A valine sits on a helix of the phosphohistidine phosphatase SixA from Chlorobiaceae, an oily side chain with an aspartate and an arginine on the neighbouring turns. That patch, with the strands and loops around it, was the site for our nanobody. Every structure you will hear about was computed, and every verdict on binding was inferred from those models, with nothing measured.

The target, SixA: MKTLYLVRHAKAGWKDPAQSDFDRSLTKQGRRQAEEMSERLRKKGITPERLISSPAHRALETAEIFADTLGIERREIVQKIEIYEGGIDALAVIVRSLADEDNTVMLFGHNPMISHFVQWLTAKPAEAMNTCGIAKIELDCDHWRDTAEGSGKLVWYKFPERE

The starting nanobody: QVQLQESGGGLVQAGGSLRLSCAASGNTSSISYMGWYRQAPGKEREFVAGIADEFTAYADSVKGRFTISRDNAKNTVYLQMNSLKPEDTAVYYCAAELRRSYETYWGQGTQVTVSS

Folding the sequences together gives this model.
Amino acid sequence: MKTLYLVRHAKAGWKDPAQSDFDRSLTKQGRRQAEEMSERLRKKGITPERLISSPAHRALETAEIFADTLGIERREIVQKIEIYEGGIDALAVIVRSLADEDNTVMLFGHNPMISHFVQWLTAKPAEAMNTCGIAKIELDCDHWRDTAEGSGKLVWYKFPERE
Amino acid sequence: QVQLQESGGGLVQAGGSLRLSCAASGNTSSISYMGWYRQAPGKEREFVAGIADEFTAYADSVKGRFTISRDNAKNTVYLQMNSLKPEDTAVYYCAAELRRSYETYWGQGTQVTVSS
């Protein structure tokens, strides 16, 4: 069985009107969201074996906060630009290419595509994910390459108590 | 450990077609993903297309015009580029990722120039 945690990046804002969308960073509230949510995971003893993130600043910052809380070195975060640019098909390609030695993987991405990917994996309608929301998906397969539409079960969805 | 060699770039008029190839050599048995990326002068490298087994993904800007395909026996990935536009002008890079290590290997790039 493979477990996939899908995380929408925490709340982001504009620091400078000339700032590109790629460079948008977390707000103070967004940093608190990421600290809160990663601490909930730590307290439950959840230790993902791999963190995968969009390199967009807001997603990478979210992943870095999670890594710090969960005792994972930031340099071990795998960055994939196609999470930012490639749609749900890119998310599917990424998940199918994951190492089978990693049974639990956490992926940090963006709406609407990360919410659409939950829907694709479960073959069920899904609400849009909240900032720093976490969807736990179980895939009843031995290999990530067996990931397909409807191959996942949503075990739970959790999000910050305040946005 | 893995070497990537791109070929097929060149100069083409808008509306034309090109086919890029990327041949992988060395320790290729662990490759789980191959993709194409591009970088225009003064811009960041961006995703173009990717493939893992039979699954493909495309950037919105190229969807419907570009097709990625893979010959597993040759460890070669292709990018068929149709209906080329001047904004497709860039250096195109092939990338391969090893499944176990997540190490990504890059080719040297091949120039594609689309004249109006």

Residues were numbered straight along each chain, with no antibody scheme. At each step a script made one swap in the parent, meaning the best design so far.

We began with R99N, in the nanobody's CDR3. The arginine lay near the target's R145, one positive charge beside another. The variant scored below the parent. Asparagine only grazed the target's L98, A99 and D100, while the binder's E97 came near the like-charged target E82 and its F55 left target A92. Those shifts may have outweighed any relief from repulsion.

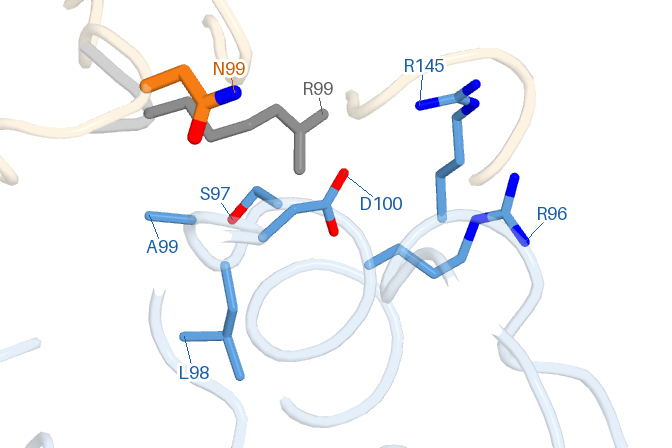
R99N near target L98, A99, D100 and R145, with the old side chain gray, the new one orange and target residues blue. Dashes in these pictures mark polar contacts in a single prediction; the description keeps to bonds found in a majority of the models.

Next came Y102S, also in CDR3. The tyrosine rested against the target's R50, V78, L98 and A99, and made hydrogen bonds to the A99 backbone and to target D102. This swap was predicted to weaken binding greatly. No reliable pose emerged; presumably serine, although it had a hydroxyl, was too short to reach those partners.

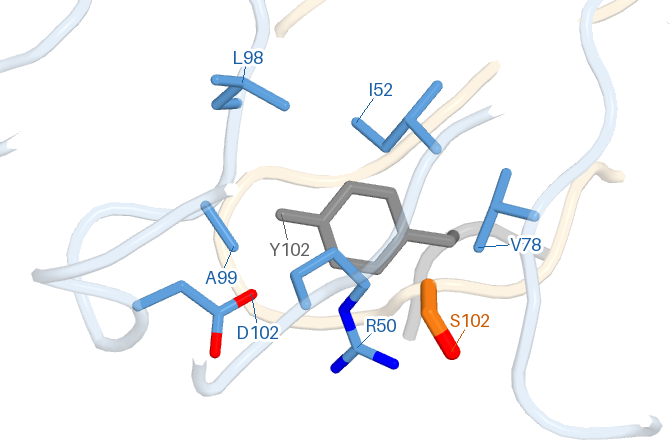
Y102S with target R50, V78, L98, A99 and D102.

Y102P put proline in place of that same ring and its two hydrogen bonds. It scored far below the parent, and the model could not settle on a placement. Proline offered little reach and no hydroxyl, and may also have bent the loop.

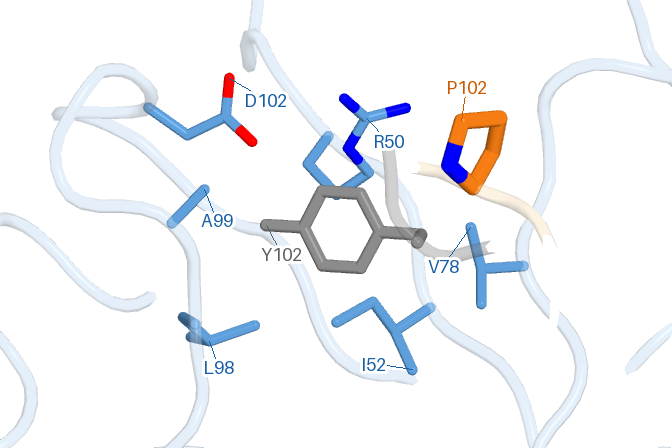
Y102P with target R50, V78, L98, A99 and D102.

With Y102D, the tyrosine lying between the target's R50 and D102 became an acid. Predicted binding weakened sharply, again without a trustworthy pose. Aspartate might in principle have paired with R50, but it probably left the greasy surface uncovered and faced a like charge in D102.

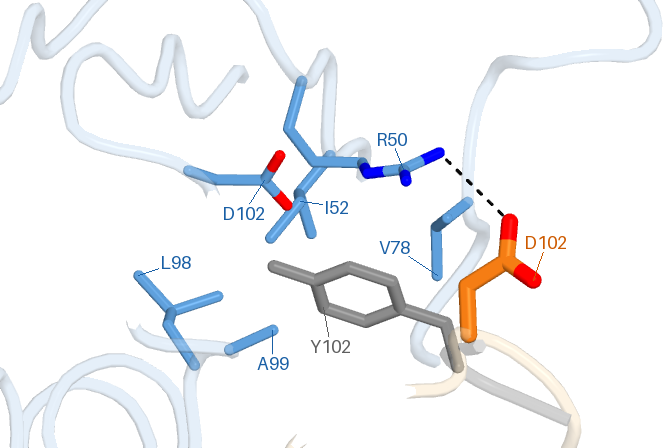
Y102D with target R50, V78, L98, A99 and D102.

The following step, E97L, replaced a CDR3 glutamate that formed a salt bridge with the target's K80. The result scored far below the parent. Leucine merely brushed K80 and target S97, so a charge pair had apparently been given up with almost no packing in return.

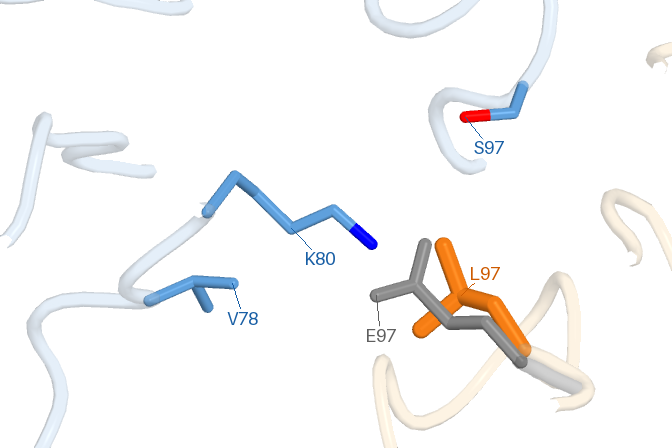
E97L with target V78, K80 and S97.

Y102F removed only the hydroxyl from the tyrosine that bonded to target A99 and D102. That was predicted to weaken binding severely, and the complex had no dependable pose. Since the ring remained, the likeliest reading was that the hydroxyl's hydrogen bonds were central to holding the loop on the target.

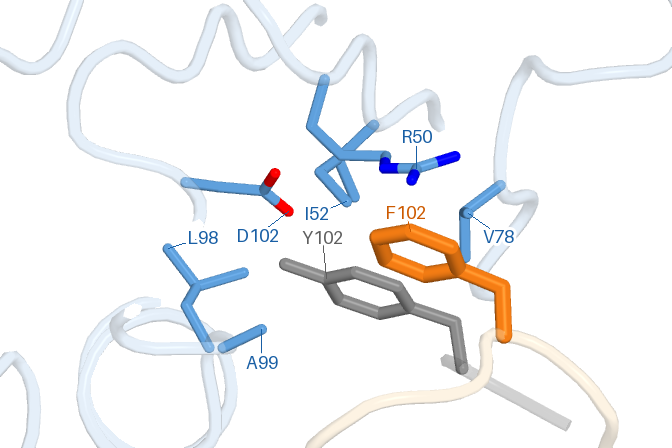
Y102F laid onto the parent's pose, with target R50, V78, L98, A99 and D102.

Then came A52V, in CDR2, where the alanine made only faint contact with the target's V93, R96 and S97. It scored above the parent and became the new one. Valine nestled against all three, and the binder's A57 now reached V93, the valine we opened with. The binder lost the salt bridge from D53 to target R96, along with packing from F47 to target E85 and from F55 to target A92. Filling the gap beside the helix with nonpolar atoms evidently counted for more.

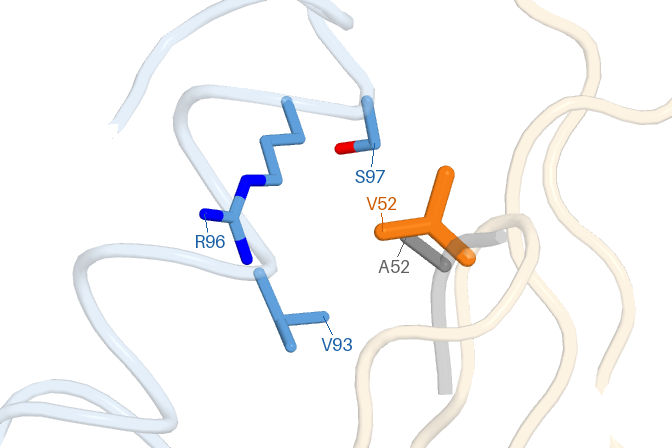
A52V with target V93, R96 and S97.

On this parent, Y102N exchanged the tyrosine, still touching four target residues and making both hydrogen bonds, for a small amide. The design scored far lower. Asparagine kept contact with target R50 and V78 but made neither bond, and the binder's R99 slipped off target A99. A polar tip seemed of little use without the length to deliver it.

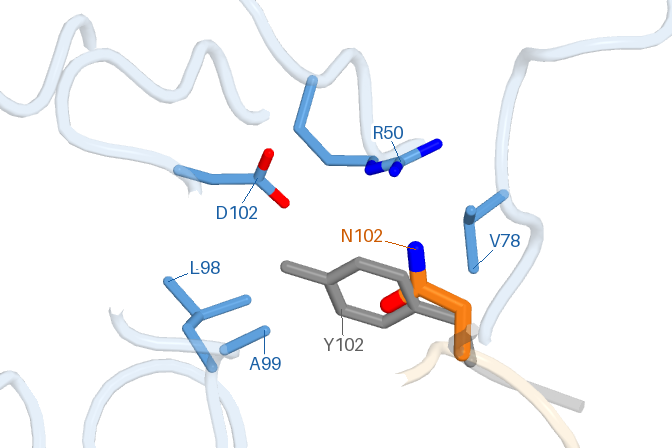
Y102N with target R50, V78, L98, A99 and D102.

V52E placed a charge where the binder's valine leaned on target V93, R96 and S97. A large weakening of binding was predicted. Glutamate stayed against R96 and S97 and formed a salt bridge with R96, as did the binder's D53, but the packing against V93 was gone. Two new salt bridges, it appeared, could not pay for putting an acid beside that nonpolar side chain.

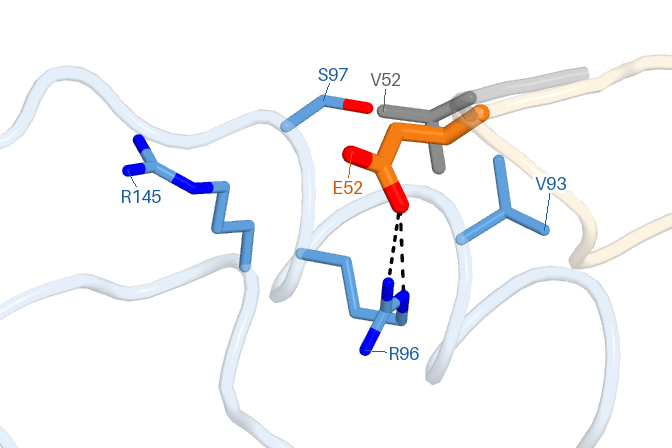
V52E with target V93, R96, S97 and R145.

R99S shortened the CDR3 arginine, which in this parent lay against target A99 and near the positive R145. The variant scored about level with the parent and was not kept. Serine hardly met A99, so lost packing and relieved repulsion may have cancelled. The earlier asparagine had been tried on a different parent, but neither result suggested that simply removing this charge helped.

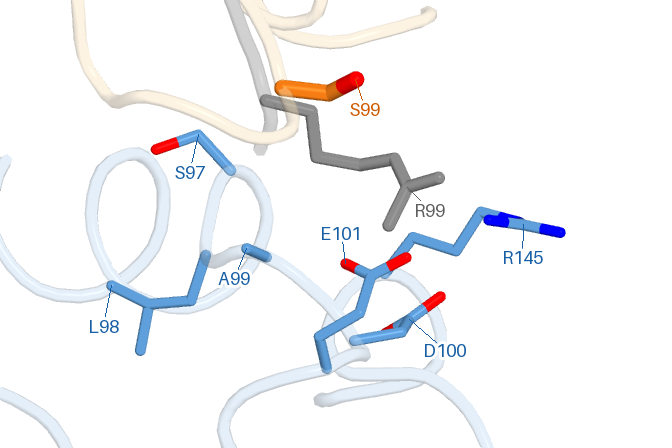
R99S with target A99, D100, E101 and R145.

In Y102L, an aliphatic side chain took over from the tyrosine spanning target R50, V78, L98, A99 and D102. It scored well below the parent, by a wide margin. Leucine held only R50 and could make no side-chain hydrogen bonds. The binder's D53 regained its bridge to target R96, while its R99 left target A99. Greasiness alone did not seem to satisfy this spot.

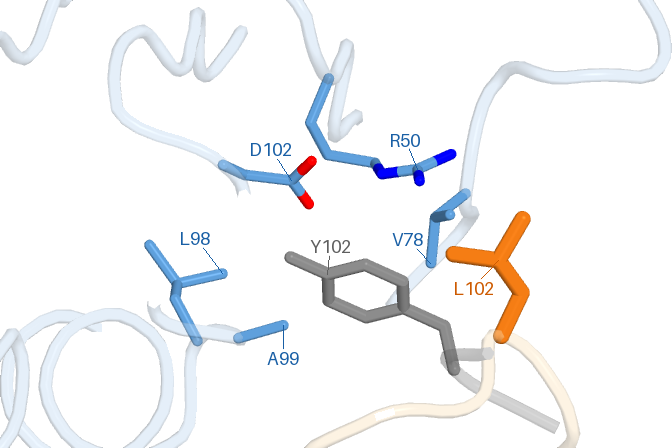
Y102L with target R50, V78, L98, A99 and D102.

V52P turned the CDR2 valine, seated against target V93, R96 and S97, into proline. This was predicted to weaken binding drastically. With no credible pose to inspect, we could only guess that proline's constrained backbone and missing amide hydrogen had distorted the start of the loop.

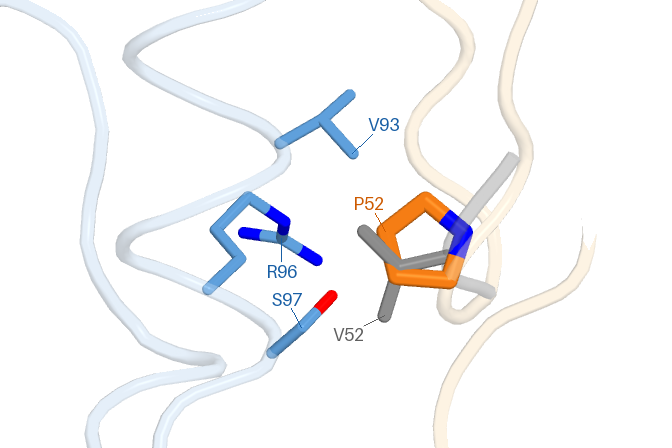
V52P with target V93, R96 and S97.

Y102W offered a larger ring in place of the tyrosine bonded to target A99 and D102. Here the design fell far below the parent. Tryptophan touched target R50, A99 and D102, but lost V78, L98 and both hydrogen bonds, and the binder's R99 again came away from A99. Its shape probably could not place a donor where the hydroxyl had been.

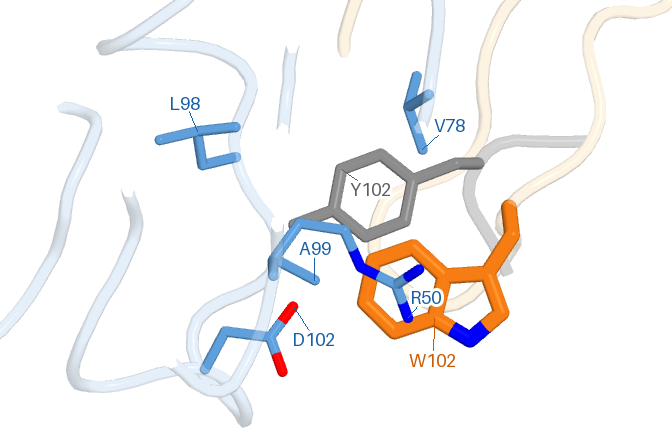
Y102W with target R50, V78, L98, A99 and D102.

Over in CDR1, Y33W enlarged a tyrosine that lay against the target's V93. The swap was predicted to weaken binding. Tryptophan only skimmed target E82, V93 and S97, suggesting that the bigger ring could not seat itself as closely on the helix.

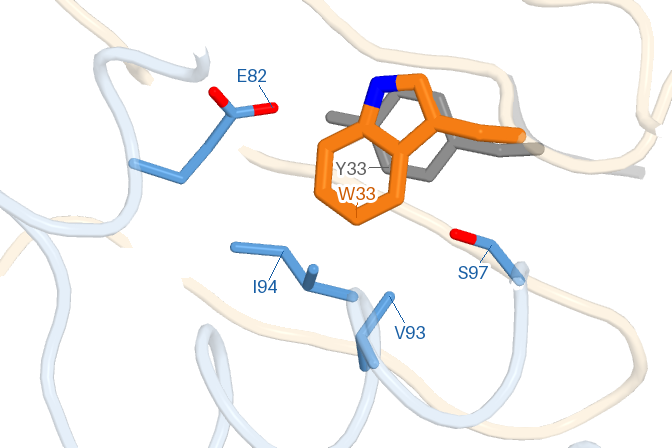
Y33W with target E82, V93, I94 and S97.

A57G removed a CDR2 methyl group that contacted the target's D89, A90 and V93. Predicted binding was essentially unchanged, and the parent stayed. Glycine scarcely reached those three, but the binder's F47 gained contact with A90 and the backbone of its Y58 made a hydrogen bond to D89. The neighbours plausibly made up the loss.

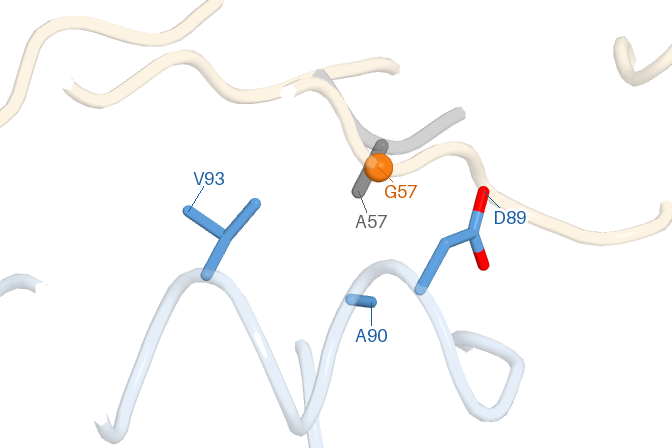
A57G with target D89, A90 and V93.

S32N changed a CDR1 serine that had bonded to the backbone of target S97 in the starting design, but in this parent only just touched it. The variant scored above the parent and replaced it. Asparagine restored a hydrogen bond to that backbone, probably thanks to its longer reach. The binder's R99 also moved away from target A99 and the like-charged R145, which may have contributed.

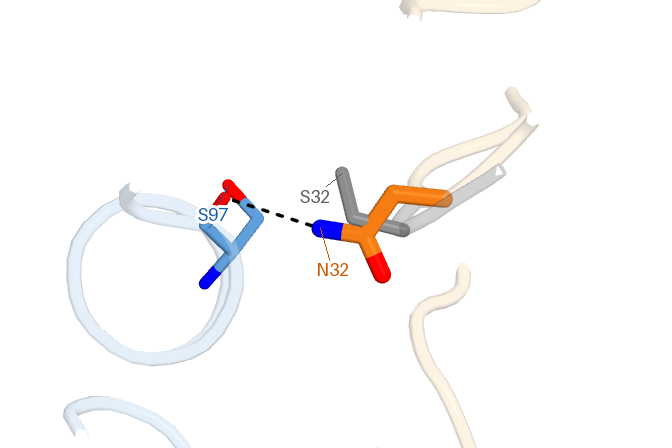
S32N with target S97.

D53E lengthened a CDR2 acid that was in only glancing contact with the target's R145. It scored on a par with the parent and was not carried forward. Glutamate formed a salt bridge with R145, and the binder's R45 and F47 picked up target I81 and A90 respectively. However, the binder's V52 lost its hold on target V93, which may have offset those gains.

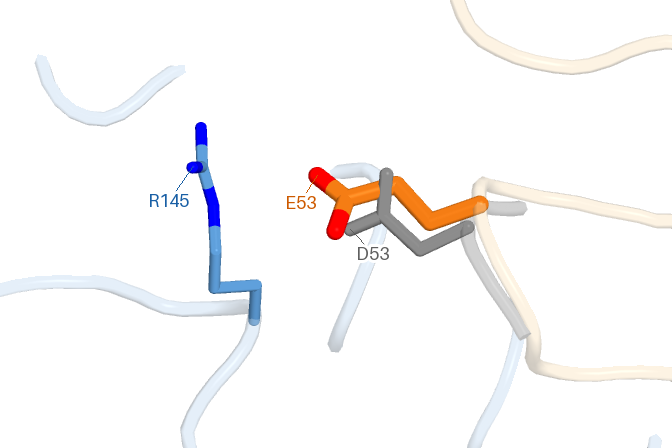
D53E with target R145.

The best design overall therefore carried A52V and S32N. It scored far above the starting nanobody, and its interface was predicted with confidence.

Its sequence: QVQLQESGGGLVQAGGSLRLSCAASGNTSSINYMGWYRQAPGKEREFVAGIVDEFTAYADSVKGRFTISRDNAKNTVYLQMNSLKPEDTAVYYCAAELRRSYETYWGQGTQVTVSS

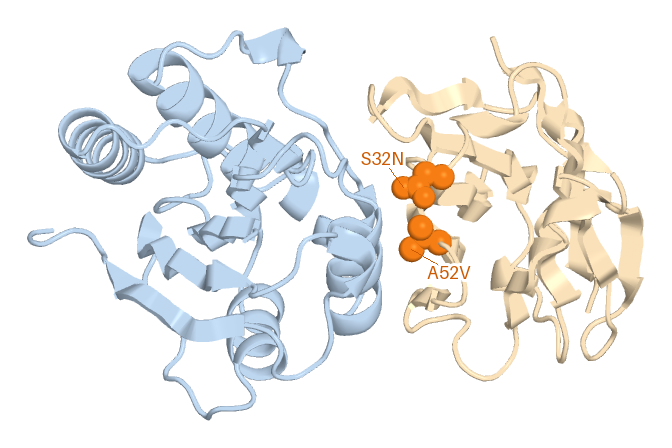
The final complex, with the target pale blue, the binder pale orange and the side chains that differ from the start as orange spheres.

So what did this target want from a binder? Above all, the predictions favored tyrosine at binder position 102, with its ring against target R50, V78, L98 and A99 and hydrogen bonds to A99 and D102. Every substitute tried fared far worse, even phenylalanine. They also favored glutamate at binder 97, opposite target K80. Along the target's V93 helix, they preferred a compact nonpolar valine at binder 52, tyrosine over tryptophan at 33, and asparagine at 32 to reach the backbone of target S97. Binder positions 53 and 57 each tolerated a modest change, and 99 accepted serine, though asparagine scored lower.

The framework took part in the final model too, with binder Y37 against target I81 and E82, F47 against E82 and the E85 backbone region of the site, and K63 paired with D89, while CDR3's R100 paired with target E101. None of these was varied, so their worth remained untested.

The predictions argued against replacing the binder's Y102, making its position 97 greasy, or putting an acid or proline at its position 52. They gave no reward for extra salt bridges when those came at the cost of close packing on the target's V93.